Interviewer: A strand edge beside a helix, with greasy side chains among charged ones, asks a minibinder to satisfy hydrogen bonds while covering hydrocarbon. That is our site on HypA, a Helicobacter hydrogenase maturation factor.

The target is: MHEYSVVAALLETCMEYLESNNATAVTSIKISIGQRANIDKTLLESAFDVLKADFPQISNAKIDIITKKLMLTCKDCGGEFHNLSNPTYPFCNGKNTQITQGRDILLESLELEIKEKK

The starting binder is: QILKLFFKFLLLLKRLRKEIKKLGKGGFFEFEAEKDGYRYKLAVYRYKDKDKNTVRIRIEFKIKELEQQ

Backbone model:
Amino acid sequence: MHEYSVVAALLETCMEYLESNNATAVTSIKISIGQRANIDKTLLESAFDVLKADFPQISNAKIDIITKKLMLTCKDCGGEFHNLSNPTYPFCNGKNTQITQGRDILLESLELEIKEKK
Amino acid sequence: QILKLFFKFLLLLKRLRKEIKKLGKGGFFEFEAEKDGYRYKLAVYRYKDKDKNTVRIRIEFKIKELEQQ
Repeated sequence: MHEYSVVAALLETCMEYLESNNATAVTSIKISIGQRANIDKTLLESAFDVLKADFPQISNAKIDIITKKLMLTCKDCGGEFHNLSNPTYPFCNGKNTQITQGRDILLESLELEIKEKK
Repeated sequence: QILKLFFKFLLLLKRLRKEIKKLGKGGFFEFEAEKDGYRYKLAVYRYKDKDKNTVRIRIEFKIKELEQQ
């Protein structure tokens, strides 16, 4: 399932970072799901619960999943706005806009516990 | 989307290791890079618990598509 493959890839990345830095644990993971990312939050949470059990260094991590609205940016003035039905920037009426947030699933933050050598 | 996320993490992880080791007892640094029409920003915080041999590292990731001209 798409959500499971996303979580598997993320956990593999976390493991690479743990191993290369000789870290003992991931203590916190924060993820954002964009409005147009085609990711079901509930399925993603279930995938985390299932898959993290295979990774003792991550299984006790705090997982925070937030959603983000689609955001457009006006190329003419740099203003940012949320408009699902009309991509015209309301303050300058510019139509030269692009989506700058809300298309992706992103790792927002990661917290590690690292054993330090003397 | 998944590929973008995965590729970007691999690039940043290699550079991040070197910079984290430089922080020593604690501190903060920011790393920015631009690639393939995106700007990447990492804010890395290192701090040590009062107990020995325990360090916490918090990494915040920001990715923004570059504006044209």

Designer: All structures and binding outcomes here are computed, not measured.

Interviewer: If L to A at binder position 13 were the only change, would predicted binding stay the same?

Designer: No, it increases, making this the running best. This helix position trades contact with target T13 for E16 and keeps Y17, adding a backbone hydrogen bond to it. A smaller side chain may let the helices settle together.

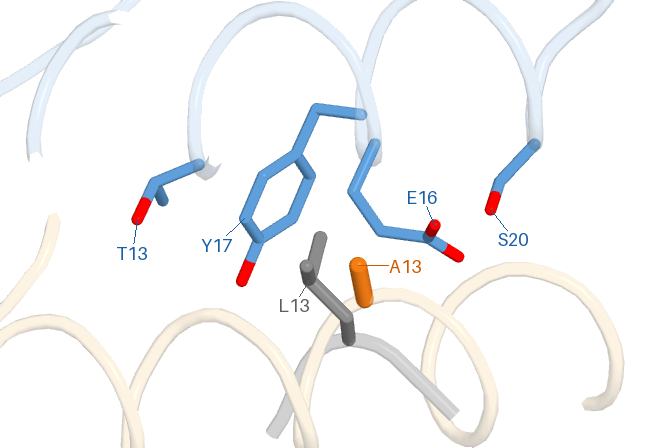
L to A at position 13 beside target T13, E16, Y17 and S20, with the old side chain gray, the new orange and the target blue. Each close-up shows one of several predicted models, with close polar atoms joined by dashes; the description keeps to bonds found in a majority of the models.

Interviewer: Does binding survive L to A at position 10 with T to I at 54?

Designer: Yes, it is predicted to improve, and both stay. Binder A10 touches target T13 as well as E16. On the third strand, I54 adds target K115 to E113, plausibly lying against their hydrocarbon stems. Neither mutation can be credited alone.

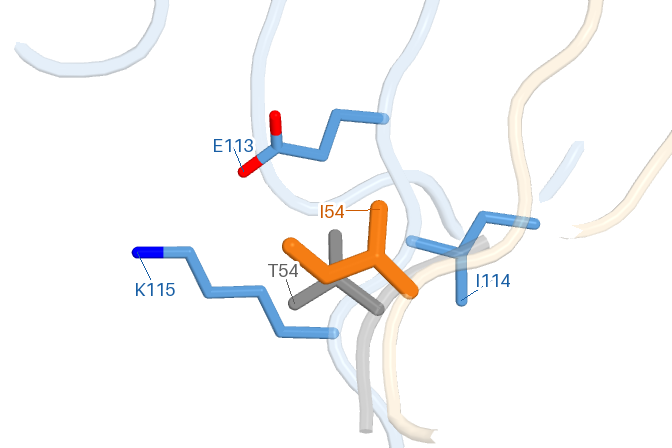
T to I at position 54, with target E113, I114 and K115.

Interviewer: Claim: I to P at position 2 with V to S at 55 beats the running best. Agree?

Designer: Agree, the model favors it, so both carry forward. Binder P2 keeps target I105 but loses V6 and I39. S55 preserves the backbone pairing with target I114 and hydrogen-bonds to E116, which valine's side chain cannot do.

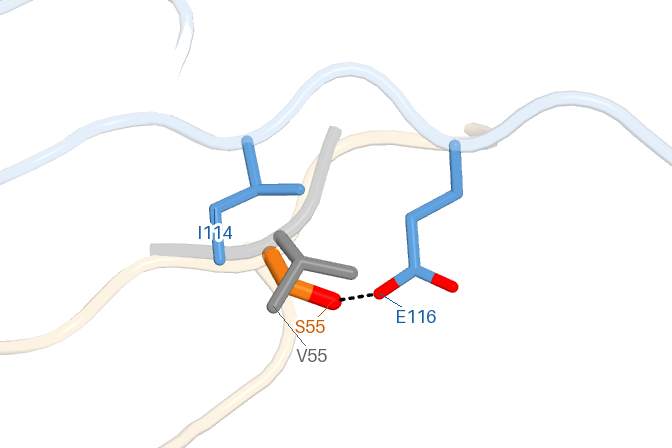
V to S at position 55, with target I114 and E116.

Interviewer: With D to K at position 51 and I to L at 59, would binding be unchanged?

Designer: No, predicted binding decreases, so we drop them. Loop position 51 makes no lasting contact either way. Binder L59 adds target L112, but binder F6 and F9 lose contacts. Isoleucine's branching may suit the strand better.

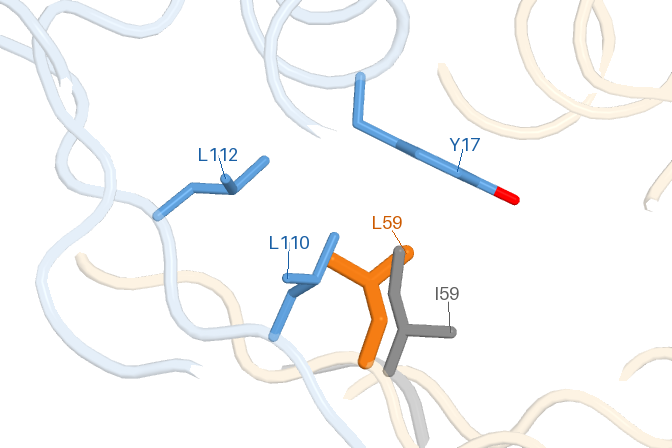
I to L at position 59, with target Y17, L110 and L112.

Interviewer: Does binding withstand L to K at position 5, F to Q at 9, E to D at 60 and Q to H at 68?

Designer: Yes, it improves in the model, giving a new running best. Binder Q9 still lies against target L107, and its amide adds a hydrogen bond to that backbone. K5 gives up target L106, while positions 60 and 68 stay peripheral. Binder F7 gains target V6 and A9. The four share the credit.

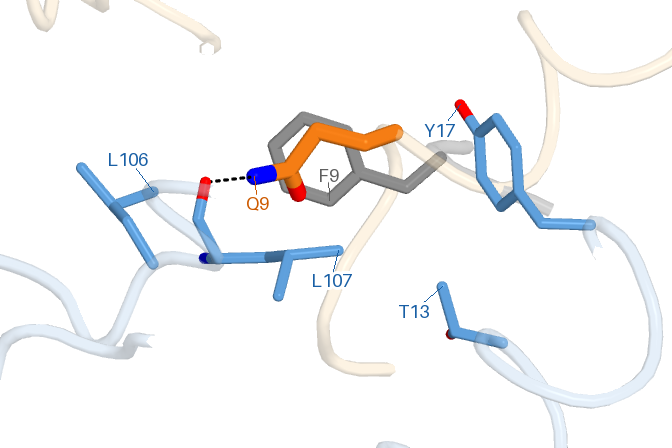
F to Q at position 9, with target T13, Y17, L106 and L107.

Interviewer: Claim: L to F at position 3 with Y to F at 38 binds better. Agree?

Designer: Disagree; it is predicted to bind worse and is discarded. Binder F3 newly reaches target A9, E12 and T13. But strand position 38, lacking its hydroxyl, loses the hydrogen bond to target D104, and binder E65 loses bonds to target T100 and R103. Those losses may outweigh the gain.

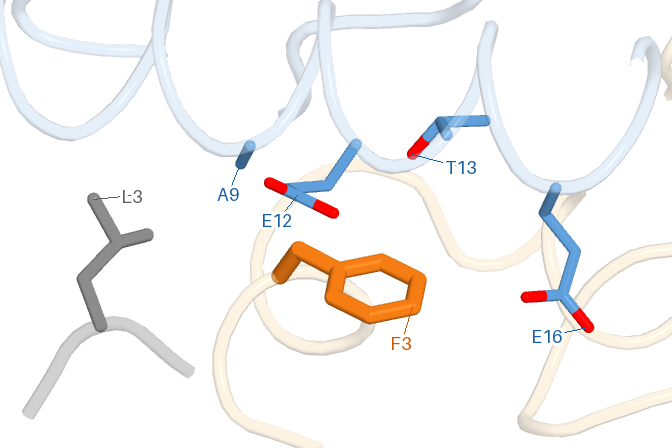
L to F at position 3, the old binder overlaid on the new pose, with target A9, E12, T13 and E16.

Interviewer: Would Q to N at position 9 and R to T at 56 leave binding unchanged?

Designer: No, computed binding falls, and we keep neither. Binder N9, one carbon shorter, loses the hydrogen bond to target L107's backbone. T56 touches target E111 but cannot replace arginine's salt bridge to E113.

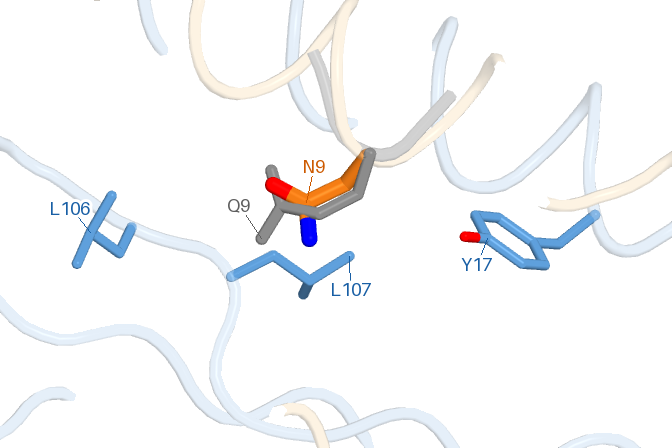
Q to N at position 9, with target Y17, L106 and L107.

Interviewer: Does binding survive F to L at position 7 and A to Y at 13 intact?

Designer: No, it weakens in the prediction, so the running best stands. Binder F7 spans a largely hydrophobic patch, including target V6, L10, I105 and L107; leucine holds only A9. Y13 adds target S20, though its bulk may hold the helices apart.

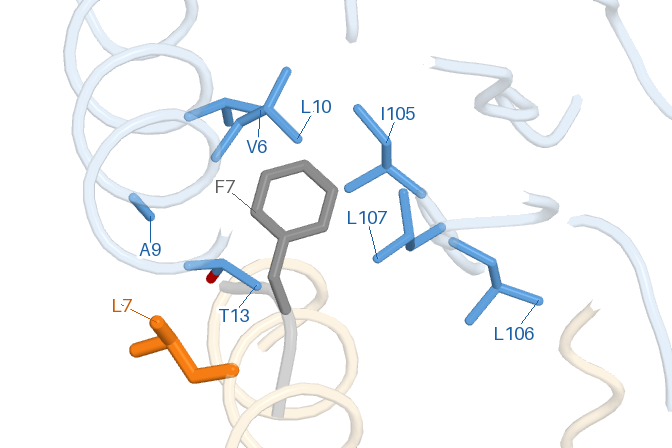
F to L at position 7, with target V6, A9, L10, T13, I105, L106 and L107.

Interviewer: Claim: D to E at position 60 with I to L at 63 makes a better binder. Agree?

Designer: Disagree; it is predicted to be far worse and is dropped. Binder position 60 still grazes target E108 and S109, and 63 still contacts target L106. Binder F6 and F7 lose some packing, but the contacts hardly explain so large a fall.

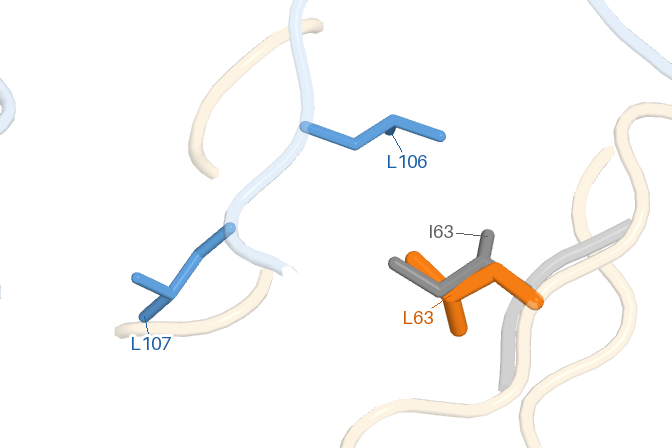
I to L at position 63, with target L106 and L107.

Interviewer: Would binding hold level with I to T at position 54, S to N at 55, I to K at 57 and I to A at 59?

Designer: No, predicted binding drops sharply, and all are rejected. The model cannot place this candidate reliably, so its contacts are unknown. In the running best, binder I57 and I59 pair with the target's strand and cover target I114 and Y17. Substituting a charge and a methyl group plausibly undermines that seam.

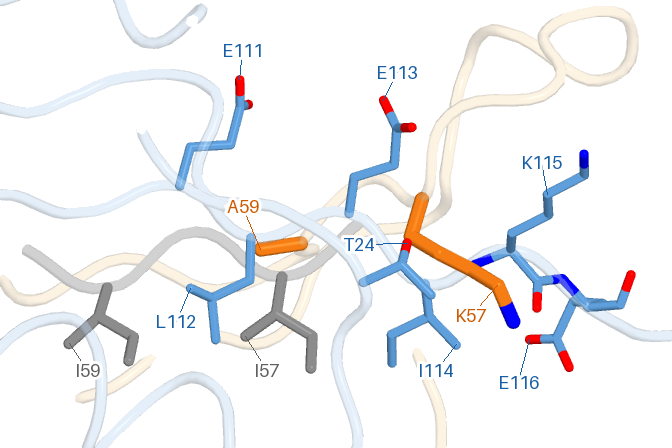
I to K at position 57 and I to A at 59, overlaid on the earlier pose, with target T24 and E111 through E116.

Interviewer: Does binding survive Q to L at position 9, A to W at 13, K to Y at 64 and E to N at 65?

Designer: No, it weakens greatly in the model, and none stays. Binder L9 loses target L107, and W13 adds bulk by target S20. On the fourth strand, Y64 forfeits the salt bridge to target E80, and N65 loses glutamate's hydrogen bonds around the target's T100 to D104 stretch. Any could contribute.

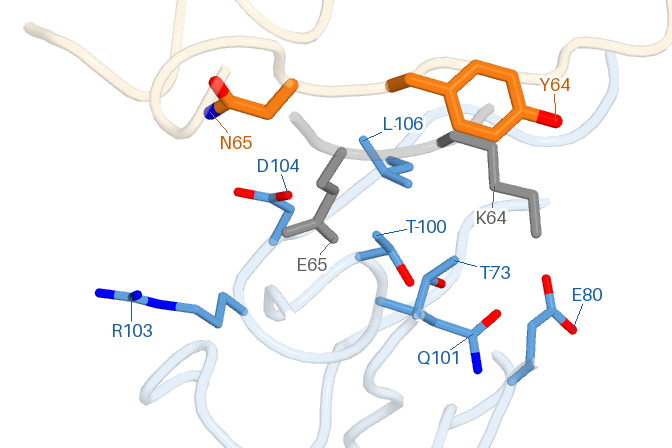
E to N at position 65 and K to Y at 64, with target T73, E80, T100, Q101, R103, D104 and L106.

Interviewer: Claim: F to L at position 6, D to N at 49, K to E at 64 and E to K at 65 improve binding. Agree?

Designer: Disagree; the prediction is about equal, and the running best stays. Binder positions 64 and 65 again lose their bonds, L6 keeps target A9 and gains T13 while losing H2, V6 and I105, and 49 remains unengaged. However, the binder shifts, and its P2 and L3 engage target I105. That may compensate, so E65 is not indispensable in every pose.

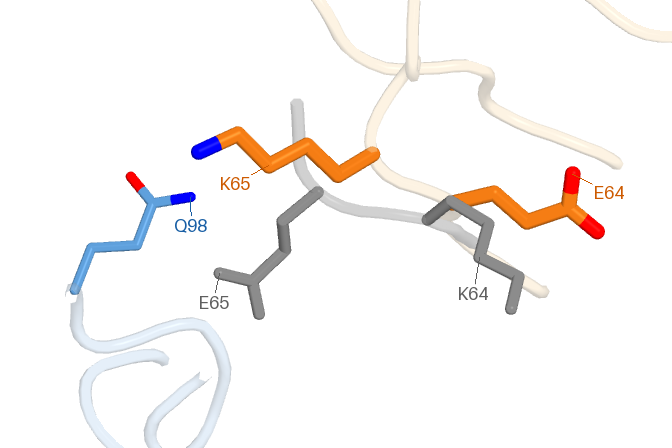
E to K at position 65 and K to E at 64, the old binder overlaid on the new pose, with target Q98.

Interviewer: If Y to I at position 45 and K to Y at 48 were the only differences, would binding stay the same?

Designer: No, it is predicted to increase, and both carry forward. On the second strand, position 45 has no persistent contact before or after. Binder Y48 rests against target E116, where lysine had no stable hold, and binder N53 also gains packing there. The ring may help enclose that glutamate.

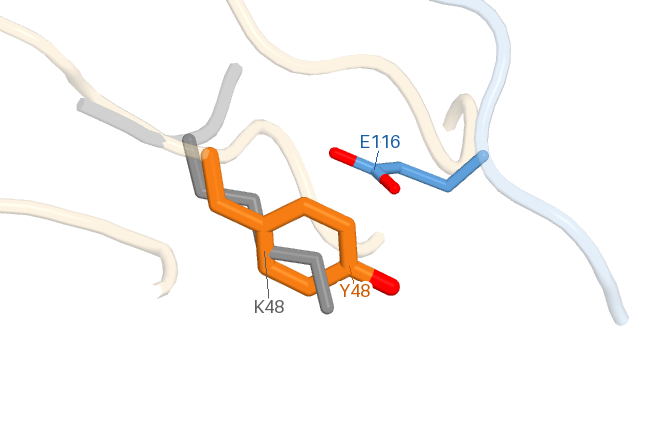
K to Y at position 48, with target E116.

Interviewer: Does binding survive A to M at position 10 and L to M at 12 intact?

Designer: No, modelled binding weakens, so both go. Binder M10 adds target E12 and E16, while position 12 still just brushes target Y17. Binder F7 loses target V6, A9 and L10, suggesting that the longer residue at 10 displaces it.

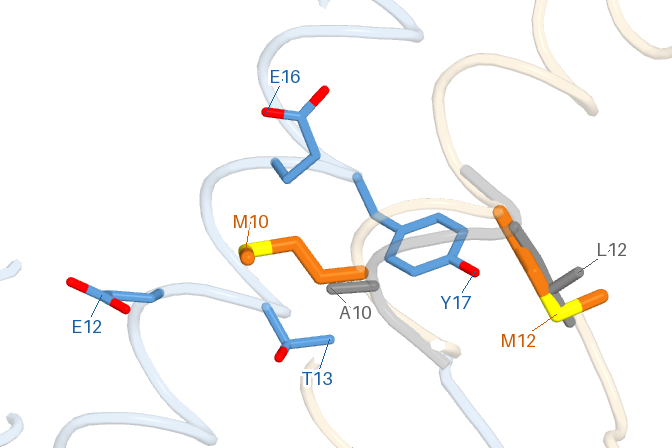
A to M at position 10 and L to M at 12, with target E12, T13, E16 and Y17.

Interviewer: Claim: S to Y at position 55 with E to Q at 65 beats the running best. Agree?

Designer: Disagree; predicted binding is far worse, and we keep neither. Binder Y55 retains its backbone pairing but loses target E116, as does Y48, while N53 loses its hydrogen bonds there. Uncharged Q65 loses the salt bridge and hydrogen bonds around target R103. Both ends of the interface loosen.

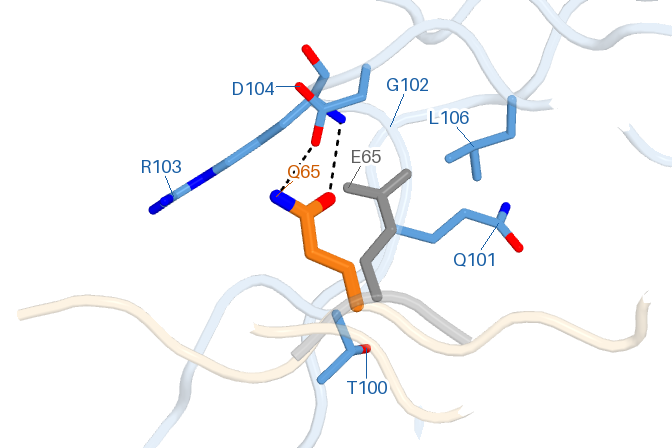
E to Q at position 65, with target T100 through D104 and L106.

Interviewer: Would binding be unchanged by L to Y at position 12, R to Y at 56, K to M at 62 and E to D at 67?

Designer: No, it is predicted to decrease, so none is kept. Binder Y56 touches target E113 without arginine's salt bridge, echoing the loss with threonine. Positions 12 and 62 remain marginal, and D67 keeps target Q98. The missing charge is a plausible cause, though never isolated.

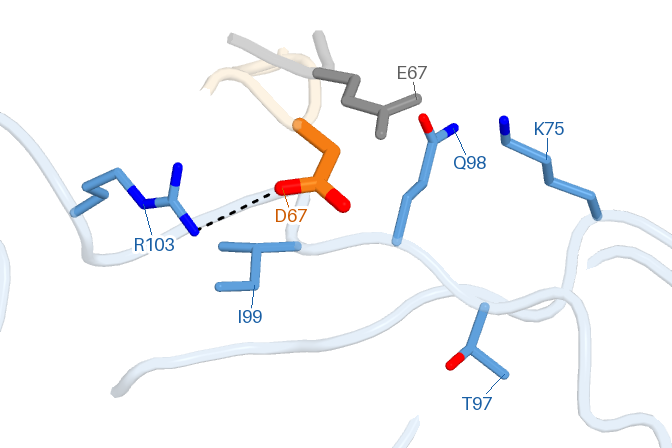
E to D at position 67, with target K75, T97, Q98, I99 and R103.

Interviewer: Which candidate comes out best overall?

Designer: The one that adds I45 and Y48, predicted to bind far better than the start, with a confidently modelled interface.

Its sequence is: QPLKKFFKQALLAKRLRKEIKKLGKGGFFEFEAEKDGYRYKLAVIRYYDKDKNISRIRIDFKIKELEHQ

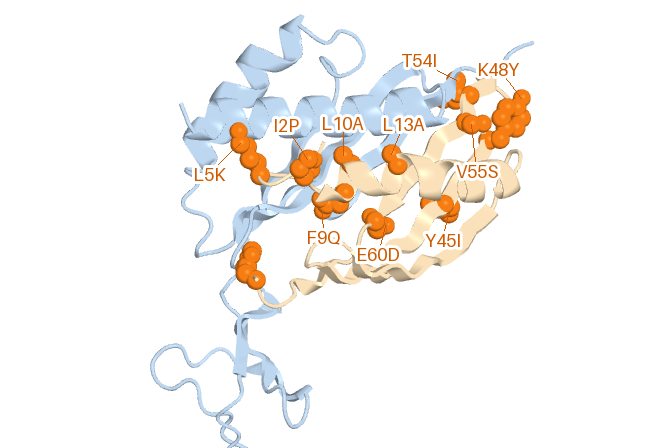
The final complex, with the target pale blue, the binder pale orange and side chains that differ from the start as orange spheres.

Interviewer: So what does this target want?

Designer: The predictions favor a binder strand pairing with target E108 to E116, with hydrophobic I57, I59 and F61 along it and I63 against target L106. They favor aromatic binder F6 and F7 over the hydrophobic patch, and small alanines at 10 and 13 facing the target's helix.

Among polar contacts, they favor binder Q9 reaching target L107's backbone, Y38 bonding to target D104, R56 opposite target E113, and S55 and Y48 around target E116. In this pose, binder K64 meets target E80 and E65 holds the loop around target R103.

They discourage bulk at binder positions 10, 13 and 55, losing the charge at 56, and treating leucine as interchangeable with isoleucine at 59 or 63. Most of these preferences are inferred from mutations made together.